The target was catechol 2,3-dioxygenase from Bacillaceae, an enzyme that opens the aromatic ring of catechol.

Target sequence: MTYHKLPTKYIDQISLNVTDIERSVMFYRDVLGMNLLSHTIQRAVFSFEGETPVLTIVQPDDVKTLDRGKTGLFHIAYLVPSRSDLADVVYYFWKNQLPVQGASDHYVSEAFYLSDPDGYGIEIYRDREPNEWKWNGEHVEMATVPLDIEDLLKERSEEGWTGFPKDSTIGHIHLQVHDLQAVKPFYETLGFDVVANYGAQALFMADQYYHHHIGLNTWGSRNGEPKHDDEVGLNWYSVKMTEQDREQVKENLERQVQEQNGQYIAKDPAGIEVRF

Its site ran from a hydrophobic helical patch (Phe93, Trp94, Ile149, Leu153), past the Gln101 to Ser104 strand and the Met142 to Leu147 loop, to a flank bearing Tyr198, Trp219, Arg68 and Arg222.

The starting design was a 75-residue minibinder: MSFDLYLYPNNPELDLEDGDVYVASFEDEDGEEYENAVVLYREDDGFYVYDDNGDEILLGYLDLEDYEFYPAPPI

This is the structural model for those sequences.
Amino acid sequence: MTYHKLPTKYIDQISLNVTDIERSVMFYRDVLGMNLLSHTIQRAVFSFEGETPVLTIVQPDDVKTLDRGKTGLFHIAYLVPSRSDLADVVYYFWKNQLPVQGASDHYVSEAFYLSDPDGYGIEIYRDREPNEWKWNGEHVEMATVPLDIEDLLKERSEEGWTGFPKDSTIGHIHLQVHDLQAVKPFYETLGFDVVANYGAQALFMADQYYHHHIGLNTWGSRNGEPKHDDEVGLNWYSVKMTEQDREQVKENLERQVQEQNGQYIAKDPAGIEVRF
Amino acid sequence: MSFDLYLYPNNPELDLEDGDVYVASFEDEDGEEYENAVVLYREDDGFYVYDDNGDEILLGYLDLEDYEFYPAPPI
């Protein structure tokens, strides 16, 4: 079953402000191995393989750092198609002594964590097969435990990491918000359901019983304000959905939706811009 | 260097940044046990956790060498 293909809703694009466009292009193209689709003085667009946009970075005039406590992006998670792909990127970072945050086993997945040049959290992960996921009613069992890296690395390929594989996708986005209960109804209106939680601190939401397309937390952001347009941070992200679902969501959000260039645009209650 | 030490830092050479978040199991200096707790770091006063009401409990600048503190990044 595929959880990042219509009619299932999923995150297909993200936009970030950066402090130095050339430094960020070097990182995403040359270190991580994304494909550069376009590049101007203040803007760059990347894909995995092919020409489908995935990441847009923007350097605003007089860009400012983000104050602590603001709502926005906690991390972006890129899903690779196989355990071998994950083994390859982990080995690549180790062999080249590239900075990392760490690695975790989440039961449903194995995950590798790092930061971009502006401090944006990046997860790169592979899923275990859905028949290995343990469901208790509508909730999927997830955890954060140490990853067995030695076992993982046994599966690295002869070629190693040469960039994101063809079937890579944005697996999920994790947002830090001011109040989970204030924000939850917006994501339910988009068509995502709660499938897991971490106490009172985080909600994990999905379409079609994926383990999560969207994470929401209040880690360091409780009662926080949204960022300003000229600060480092998340600009917007987009949700891919069927035309029927797009029109239903637009109708359910009523006056909260603006239309621009064939996309619908709304802000969640934390001030985060969502496009669909 | 071993893969475990590189990918699971547990000492002061870890380059902690403001806003870092981990999951860890440990016992604090007062003998309180934390199991799979979310542990946050901020530069101006160190590590903290949330209680059941969502209020912050300051742990301070922990000496990671003195604790069995093996954090892993959260989901």

It laid its N-terminal helix on the patch, its sheet against the flank and its C-terminal tail between them. Nothing here was measured: the structures were predicted, and each effect came from comparing their computed interface scores. Every substitution below was in the binder.

The first step, Phe3 to Ile, Tyr6 to Phe and Tyr22 to Arg, gave a better predicted binder. Ile3 kept the old contacts with target Trp94, Ile149 and Leu153. Tyr6 had touched target Trp94 and hydrogen-bonded to the Leu98 backbone, whereas Phe6 nestled among Phe93, Trp94, Gln97, Leu98 and Val100. Binder Leu7 also reached target Gly102 and Ala103, while Arg22 largely let go of Gln101. A more snugly seated helix probably helped, though no substitution could be credited alone. All three entered the baseline.

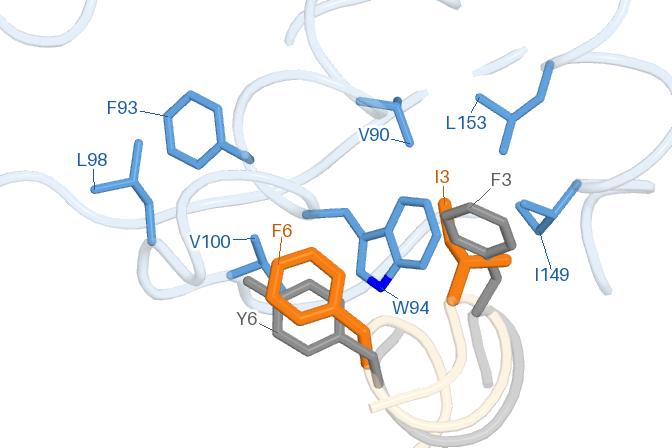
Tyr6 to Phe and Phe3 to Ile near target Phe93, Trp94 and Ile149, with old side chains gray, new ones orange and target residues blue. In every panel, a dashed line is a polar contact in that particular model; only those that persist from model to model count as bonds in the text.

Ile3 to Met, Glu17 to Pro and Arg22 to Asn left the score essentially level. Met3 covered the same target residues as Ile3, suggesting that this spot accepted hydrophobic side chains of various shapes. Neither Pro17 nor Asn22 made a lasting contact. The baseline stayed.

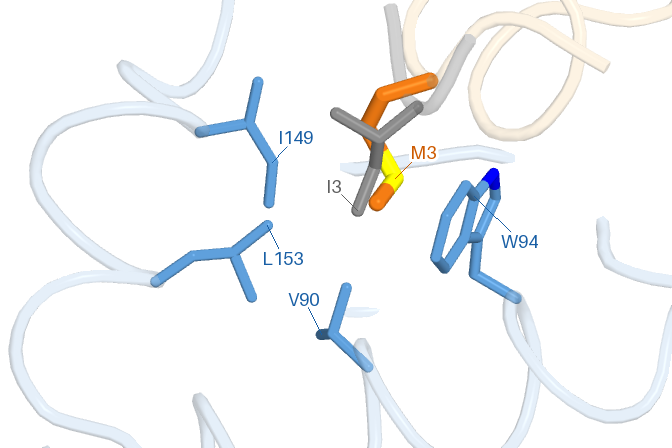
Ile3 to Met beside target Trp94, Ile149 and Leu153.

With Tyr8 to Phe, Val38 to Lys and Tyr50 to Ile, the design was predicted to bind far worse and was dropped. It had no reliable placement, so only the old contacts offered clues. Tyr8 had hydrogen-bonded to the target backbone at Ala103 and Leu147, and Tyr50 at Gly220, which neither new side chain could do. Lys38 also put a charge where valine had rested on target Tyr198 and Trp219.

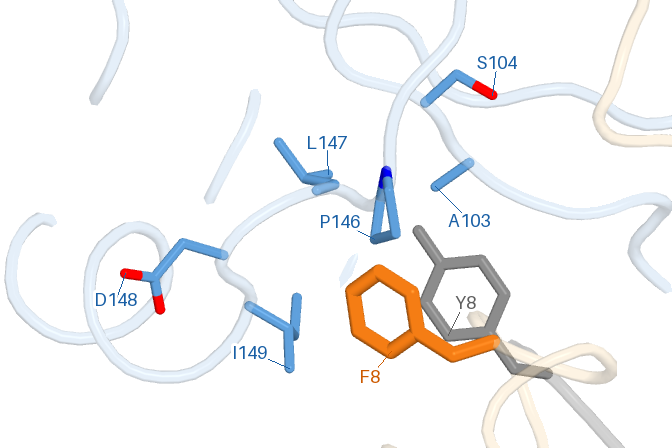
Tyr8 to Phe near target Ala103, Leu147 and Ile149.

Val21 to Ala, Arg42 to Tyr and Asn53 to Asp made no real difference to predicted binding. Ala21 kept target Phe74 but lost Trp219, and Asp53 stayed marginal. Tyr42 lay against target Arg68, removing a like-charge pairing. That arginine traded salt bridges with binder Asp18 and Asp44 for one with Asp45, so its partners seemed interchangeable. None of the substitutions was kept.

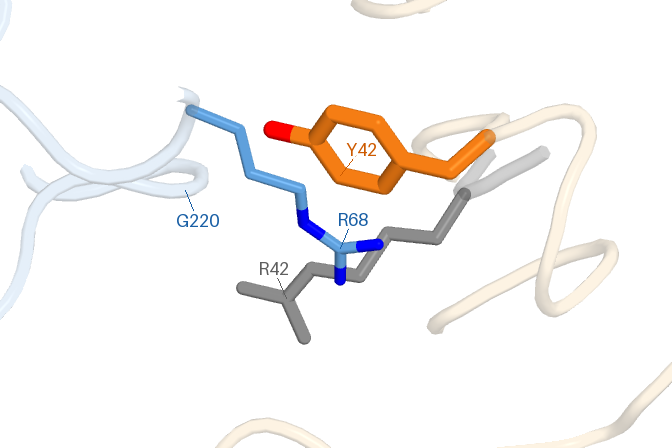
Arg42 to Tyr beside target Arg68 and Gly220.

A much poorer predicted binder came from Asp4 to Val, Arg22 to Gln and Glu43 to Asp, and the baseline stood. The variant could not be docked with confidence. Asp4 had only grazed target Ile149, Arg22 had only grazed Gln101, and Glu43 had no stable partner, so the contacts did not explain the loss.

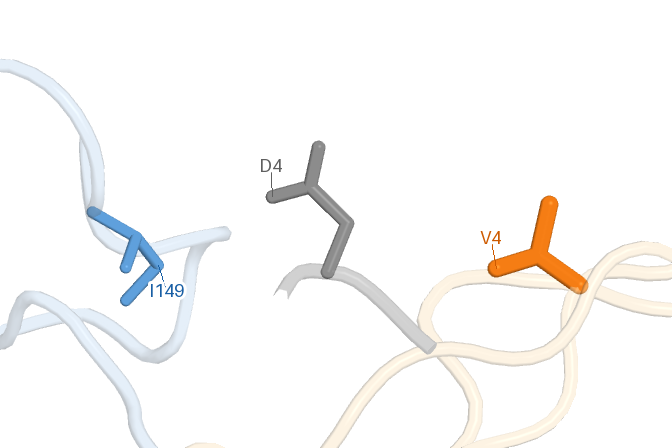
Asp4 to Val near target Ile149, with the variant laid onto the earlier design's pose.

Glu56 to Ser, Phe69 to Ile and Ala72 to Ser produced a design that was superior by the score. In the tail, Ala72 had merely brushed the target. Ser72 hydrogen-bonded to target Ser104, paired its backbone with Gln101 and lay against Gly102 and Tyr113. Nearby, binder Tyr70 gained target Thr144 and Pro73 gained Phe74. As Ser56 and Ile69 made no persistent contacts, a better anchored tail was the likeliest reason, although indirect effects remained possible. This became the baseline.

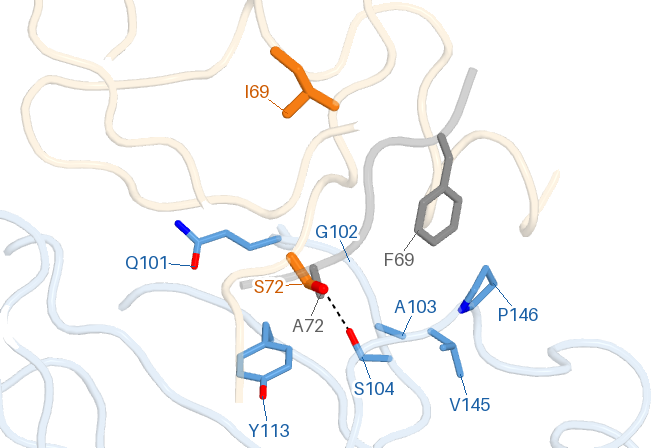
Ala72 to Ser and Phe69 to Ile near target Gln101, Ser104 and Tyr113.

The next step combined Ser25 to Ile, Tyr50 to Val and Tyr70 to Phe, and was predicted to bind worse. Val50, on the sheet, still touched target Trp219 but gave up Gln201 and the hydrogen bond to Gly220. Phe70 stayed on target Thr144 and Pro146 without the tyrosine's bonds to the Ala103 and Val145 backbone, and position 25 remained clear of the target. Reduced coverage by the sheet may have been the cost. The variant was set aside.

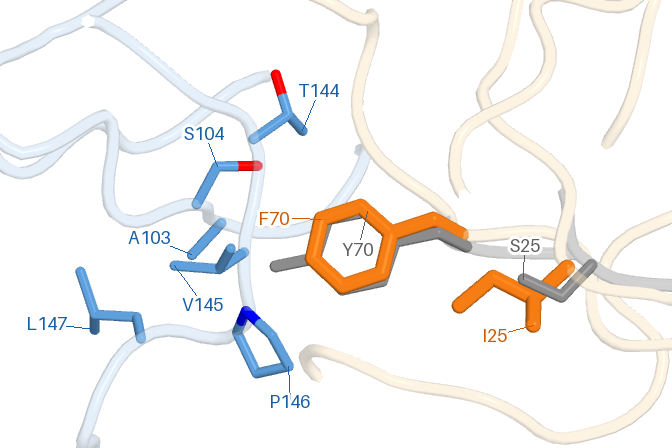
Tyr70 to Phe and Ser25 to Ile, with target Ala103, Thr144, Val145 and Pro146.

Phe6 to Tyr, Leu7 to Asp and Asn36 to Ala proved far inferior by the score and were discarded. Leu7 had sat among target Gly102, Ala103, Phe112 and Ile149, while Asp7 held nothing. The pose moved, carrying Tyr6 over to target Ile149, Glu150 and Leu153. Position 36 was peripheral in both designs. The cost of burying a carboxylate in that nonpolar recess plausibly displaced the helix.

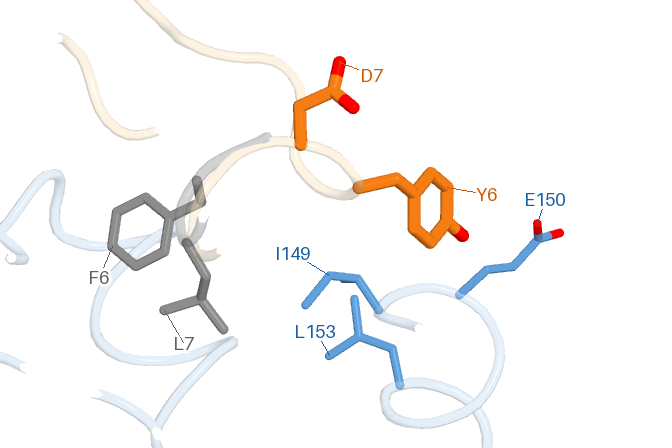
Phe6 to Tyr and Leu7 to Asp near target Ile149, Glu150 and Leu153, with the old binder laid onto the new pose.

Predicted binding barely moved with Phe6 to Tyr, Asp55 to Asn and Ser72 to Glu, so the baseline was retained. Here Tyr6 occupied the phenylalanine's pocket and added hydrogen bonds to the backbone of target Phe93 and Leu98. Either ring could therefore fit, which pointed further toward Asp7 in the preceding step. Asn55 replaced the salt bridge to target Arg222 with a hydrogen bond, and Glu72 preserved the serine's bonds to Gln101 and Ser104.

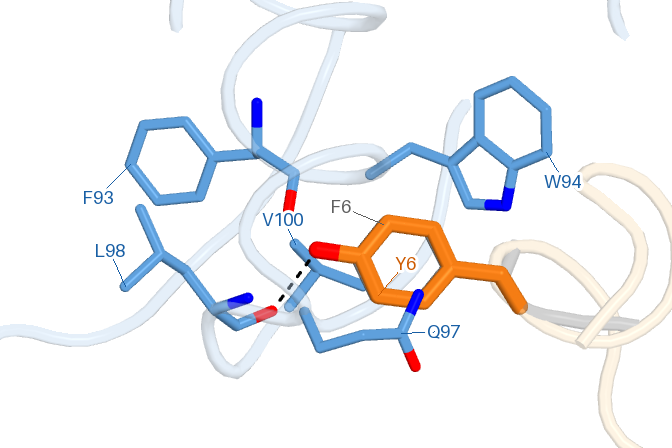
Phe6 to Tyr among target Phe93, Trp94, Gln97, Leu98 and Val100.

Tyr8 to Arg, Val23 to Ile and Asp55 to Gln yielded a poorer predicted binder. Arg8 kept target Ile149 and the bond to the Leu147 backbone, but lost the one to Ala103. Gln55 no longer engaged target Arg222, and binder Ser72 lost its pairing with Gln101. Since Ile23 touched target Thr144 as valine had, the missing polar links were the more likely cause. Nothing was carried forward.

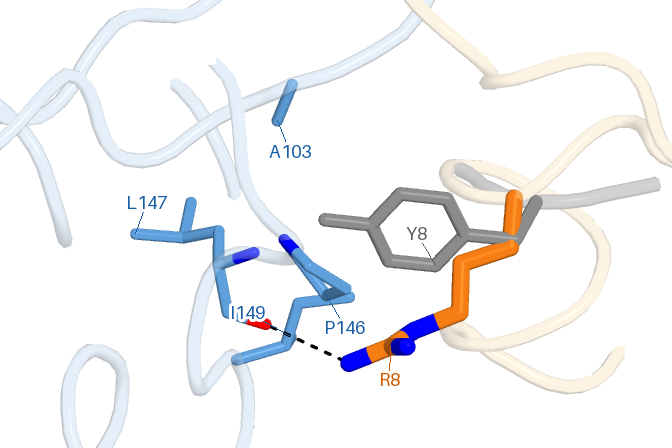
Tyr8 to Arg near target Ala103, Leu147 and Ile149.

After Leu7 to Val, Leu40 to Arg and Arg42 to Leu, the design was predicted to bind much worse and was rejected. The shorter Val7 fell short of target Phe112, and binder Tyr8 came off Ile149. On the sheet, Arg40 stayed on target Gly220 but brought its charge near Arg68, while Leu42 shed a similar pairing along with a hydrogen bond to Gly220. An underfilled helix recess and a badly placed charge may both have contributed.

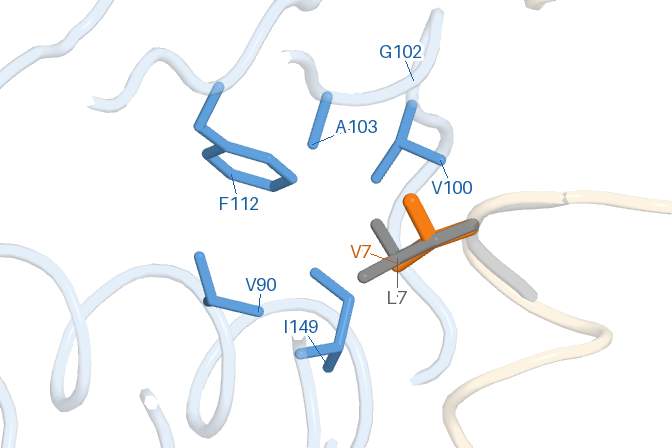
Leu7 to Val among target Gly102, Ala103, Phe112 and Ile149.

The variant with Phe6 to Leu, Leu40 to Tyr and Asp44 to Val was also far inferior by the score. Leu6 left target Phe93 and Trp94 for Val100, Gly102 and Ile149, and binder Ile3 and Leu7 lost part of their packing. Tyr40 moved from target Gly220 to hydrogen-bond with Arg68, whose salt bridge Val44 could not maintain. That bridge had been lost harmlessly before, so the unseated helix looked more important. The baseline was unchanged.

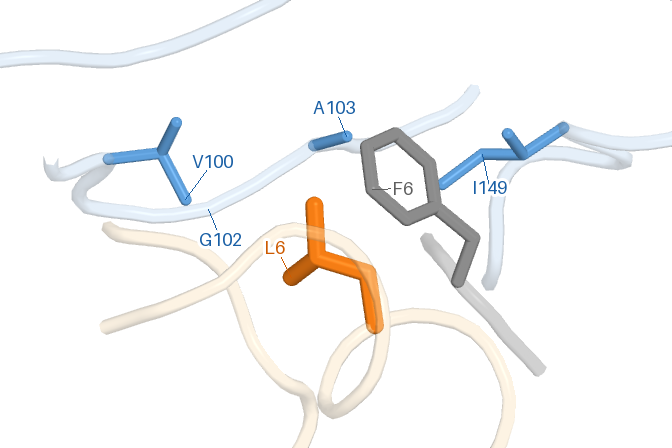
Phe6 to Leu near target Val100, Gly102 and Ile149, with the old binder laid onto the new pose.

Phe6 to Leu, Val23 to Phe and Tyr50 to Arg gave a far poorer predicted binder, which was not kept. No dependable pose emerged. The design had given up aromatic rings against both target Trp94 and Trp219, and had put a bulky one where Val23 met Thr144. Any of these could have been responsible.

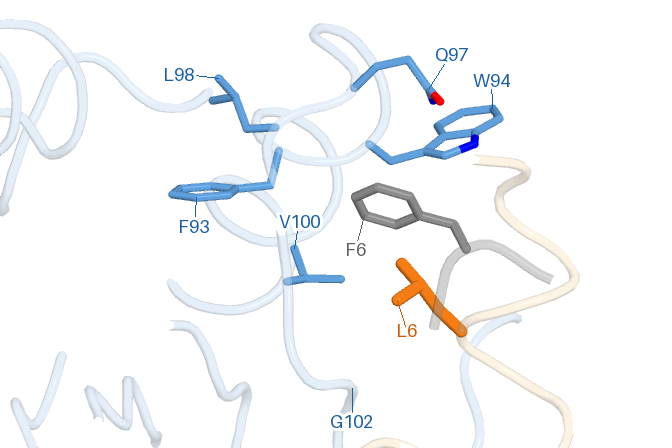
Phe6 to Leu near target Phe93 and Trp94, with the variant laid onto the earlier design's pose.

Predicted binding fell sharply with Phe6 to Tyr, Tyr8 to His and Tyr50 to Phe, leaving the baseline in place. His8 retained none of the tyrosine's contacts, and Tyr6 ended up outside its pocket, skimming target Pro146. Phe50 stayed on target Gln201 and Trp219 but could not bond to Gly220. Because Tyr6 had been tolerated earlier, suspicion fell on the anchors lost at positions 8 and 50.

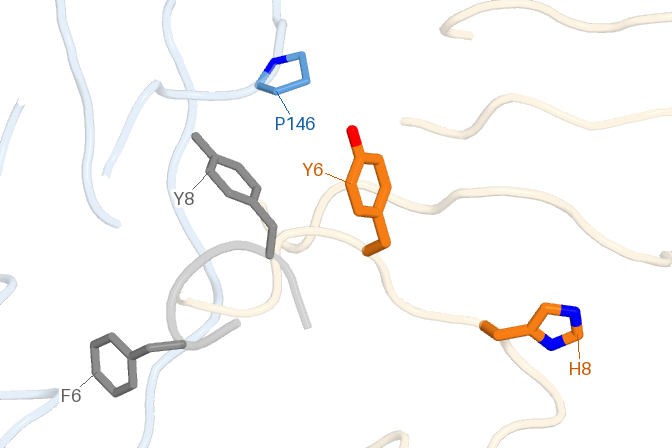
Phe6 to Tyr and Tyr8 to His with target Pro146, the old binder laid onto the new pose.

Asn53 to Lys, Tyr70 to Leu and Ile75 to Leu scored on a par with the baseline and were not adopted. The terminal Leu75 kept target His106, Met142, Phe204 and the bond to His174, losing Ala143 but adding a backbone bond to His75. Lys53 remained at the fringe. Leu70 lay along target Thr144 to Pro146 without the tyrosine's hydrogen bonds, suggesting that those were dispensable and that Val50 better explained the earlier decline with Phe70.

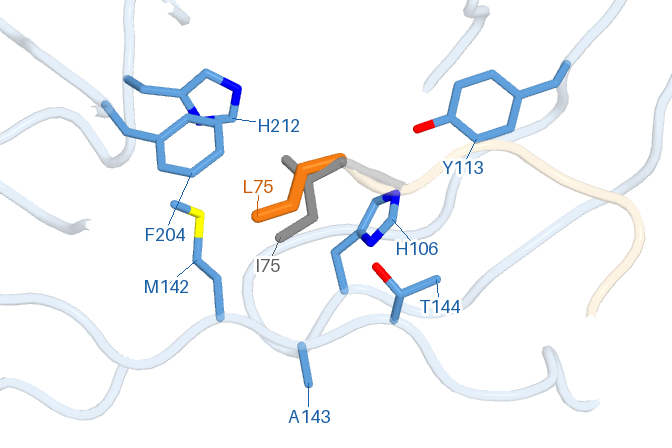
Ile75 to Leu among target His106, Met142 and Phe204.

Ile3 to Gln, Leu7 to Lys and Pro73 to Ala gave a design predicted to bind far worse, and it was dropped. Gln3 and Lys7 abandoned the hydrophobic patch, the pose shifted, and binder Phe6 lost target Phe93 and Gln97. Ala73 only brushed target Phe74 and Tyr113, where proline had sat closely. Polar side chains on the helix's buried face probably hurt, perhaps compounded by a looser tail.

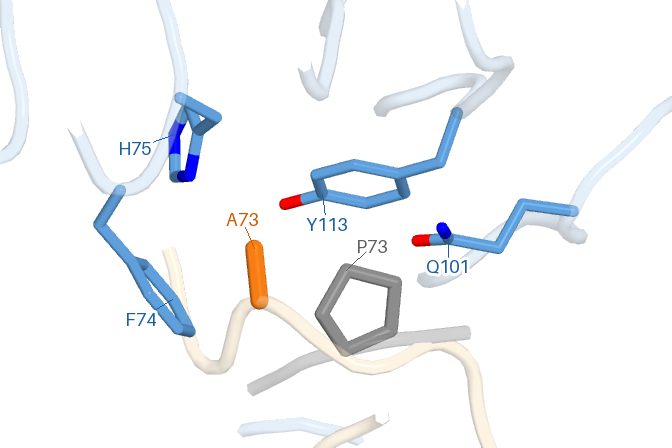
Pro73 to Ala near target Phe74 and Tyr113.

The best design was therefore the baseline from the sixth step, carrying Ile3, Phe6, Arg22, Ser56, Ile69 and Ser72. It was a far better predicted binder than the start, with a confidently modelled interface.

Final sequence: MSIDLFLYPNNPELDLEDGDVRVASFEDEDGEEYENAVVLYREDDGFYVYDDNGDSILLGYLDLEDYEIYPSPPI

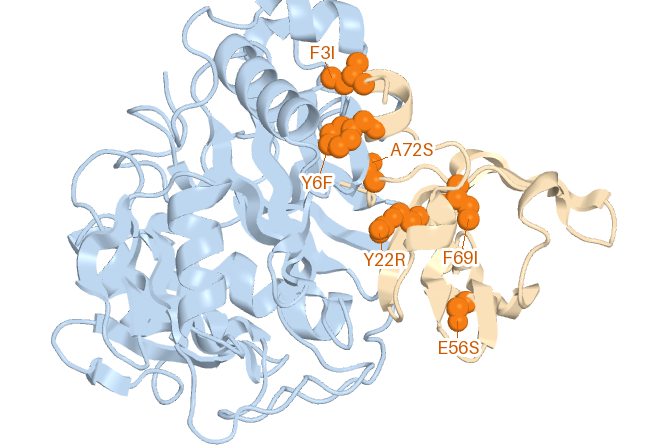
The whole final complex, with the target pale blue, the binder pale orange and side chains that differ from the start as orange spheres.

Although every substitution was tested in combination, the predictions favored a consistent pattern. On the helix they favored a hydrophobic side chain such as Ile or Met at binder position 3, against target Trp94 and Leu153; Phe or Tyr at 6, beside Phe93; and Leu at 7, reaching Phe112. Tyr8 and Tyr50 combined packing with hydrogen bonds to the target backbone, and every variant replacing either scored lower. In the tail, the predictions favored Ser or Glu at 72 to bond with target Ser104, Pro at 73 against Tyr113, and Ile or Leu at 75 against Met142 and Phe204, while Tyr or Leu served at 70. Asp or Asn at 55 suited target Arg222, and binder positions 17 and 53 appeared permissive. The things to avoid were polar or charged residues at 3 and 7, smaller side chains at 6 and 7, and, less certainly, positive charge at 38 or 40 on the sheet.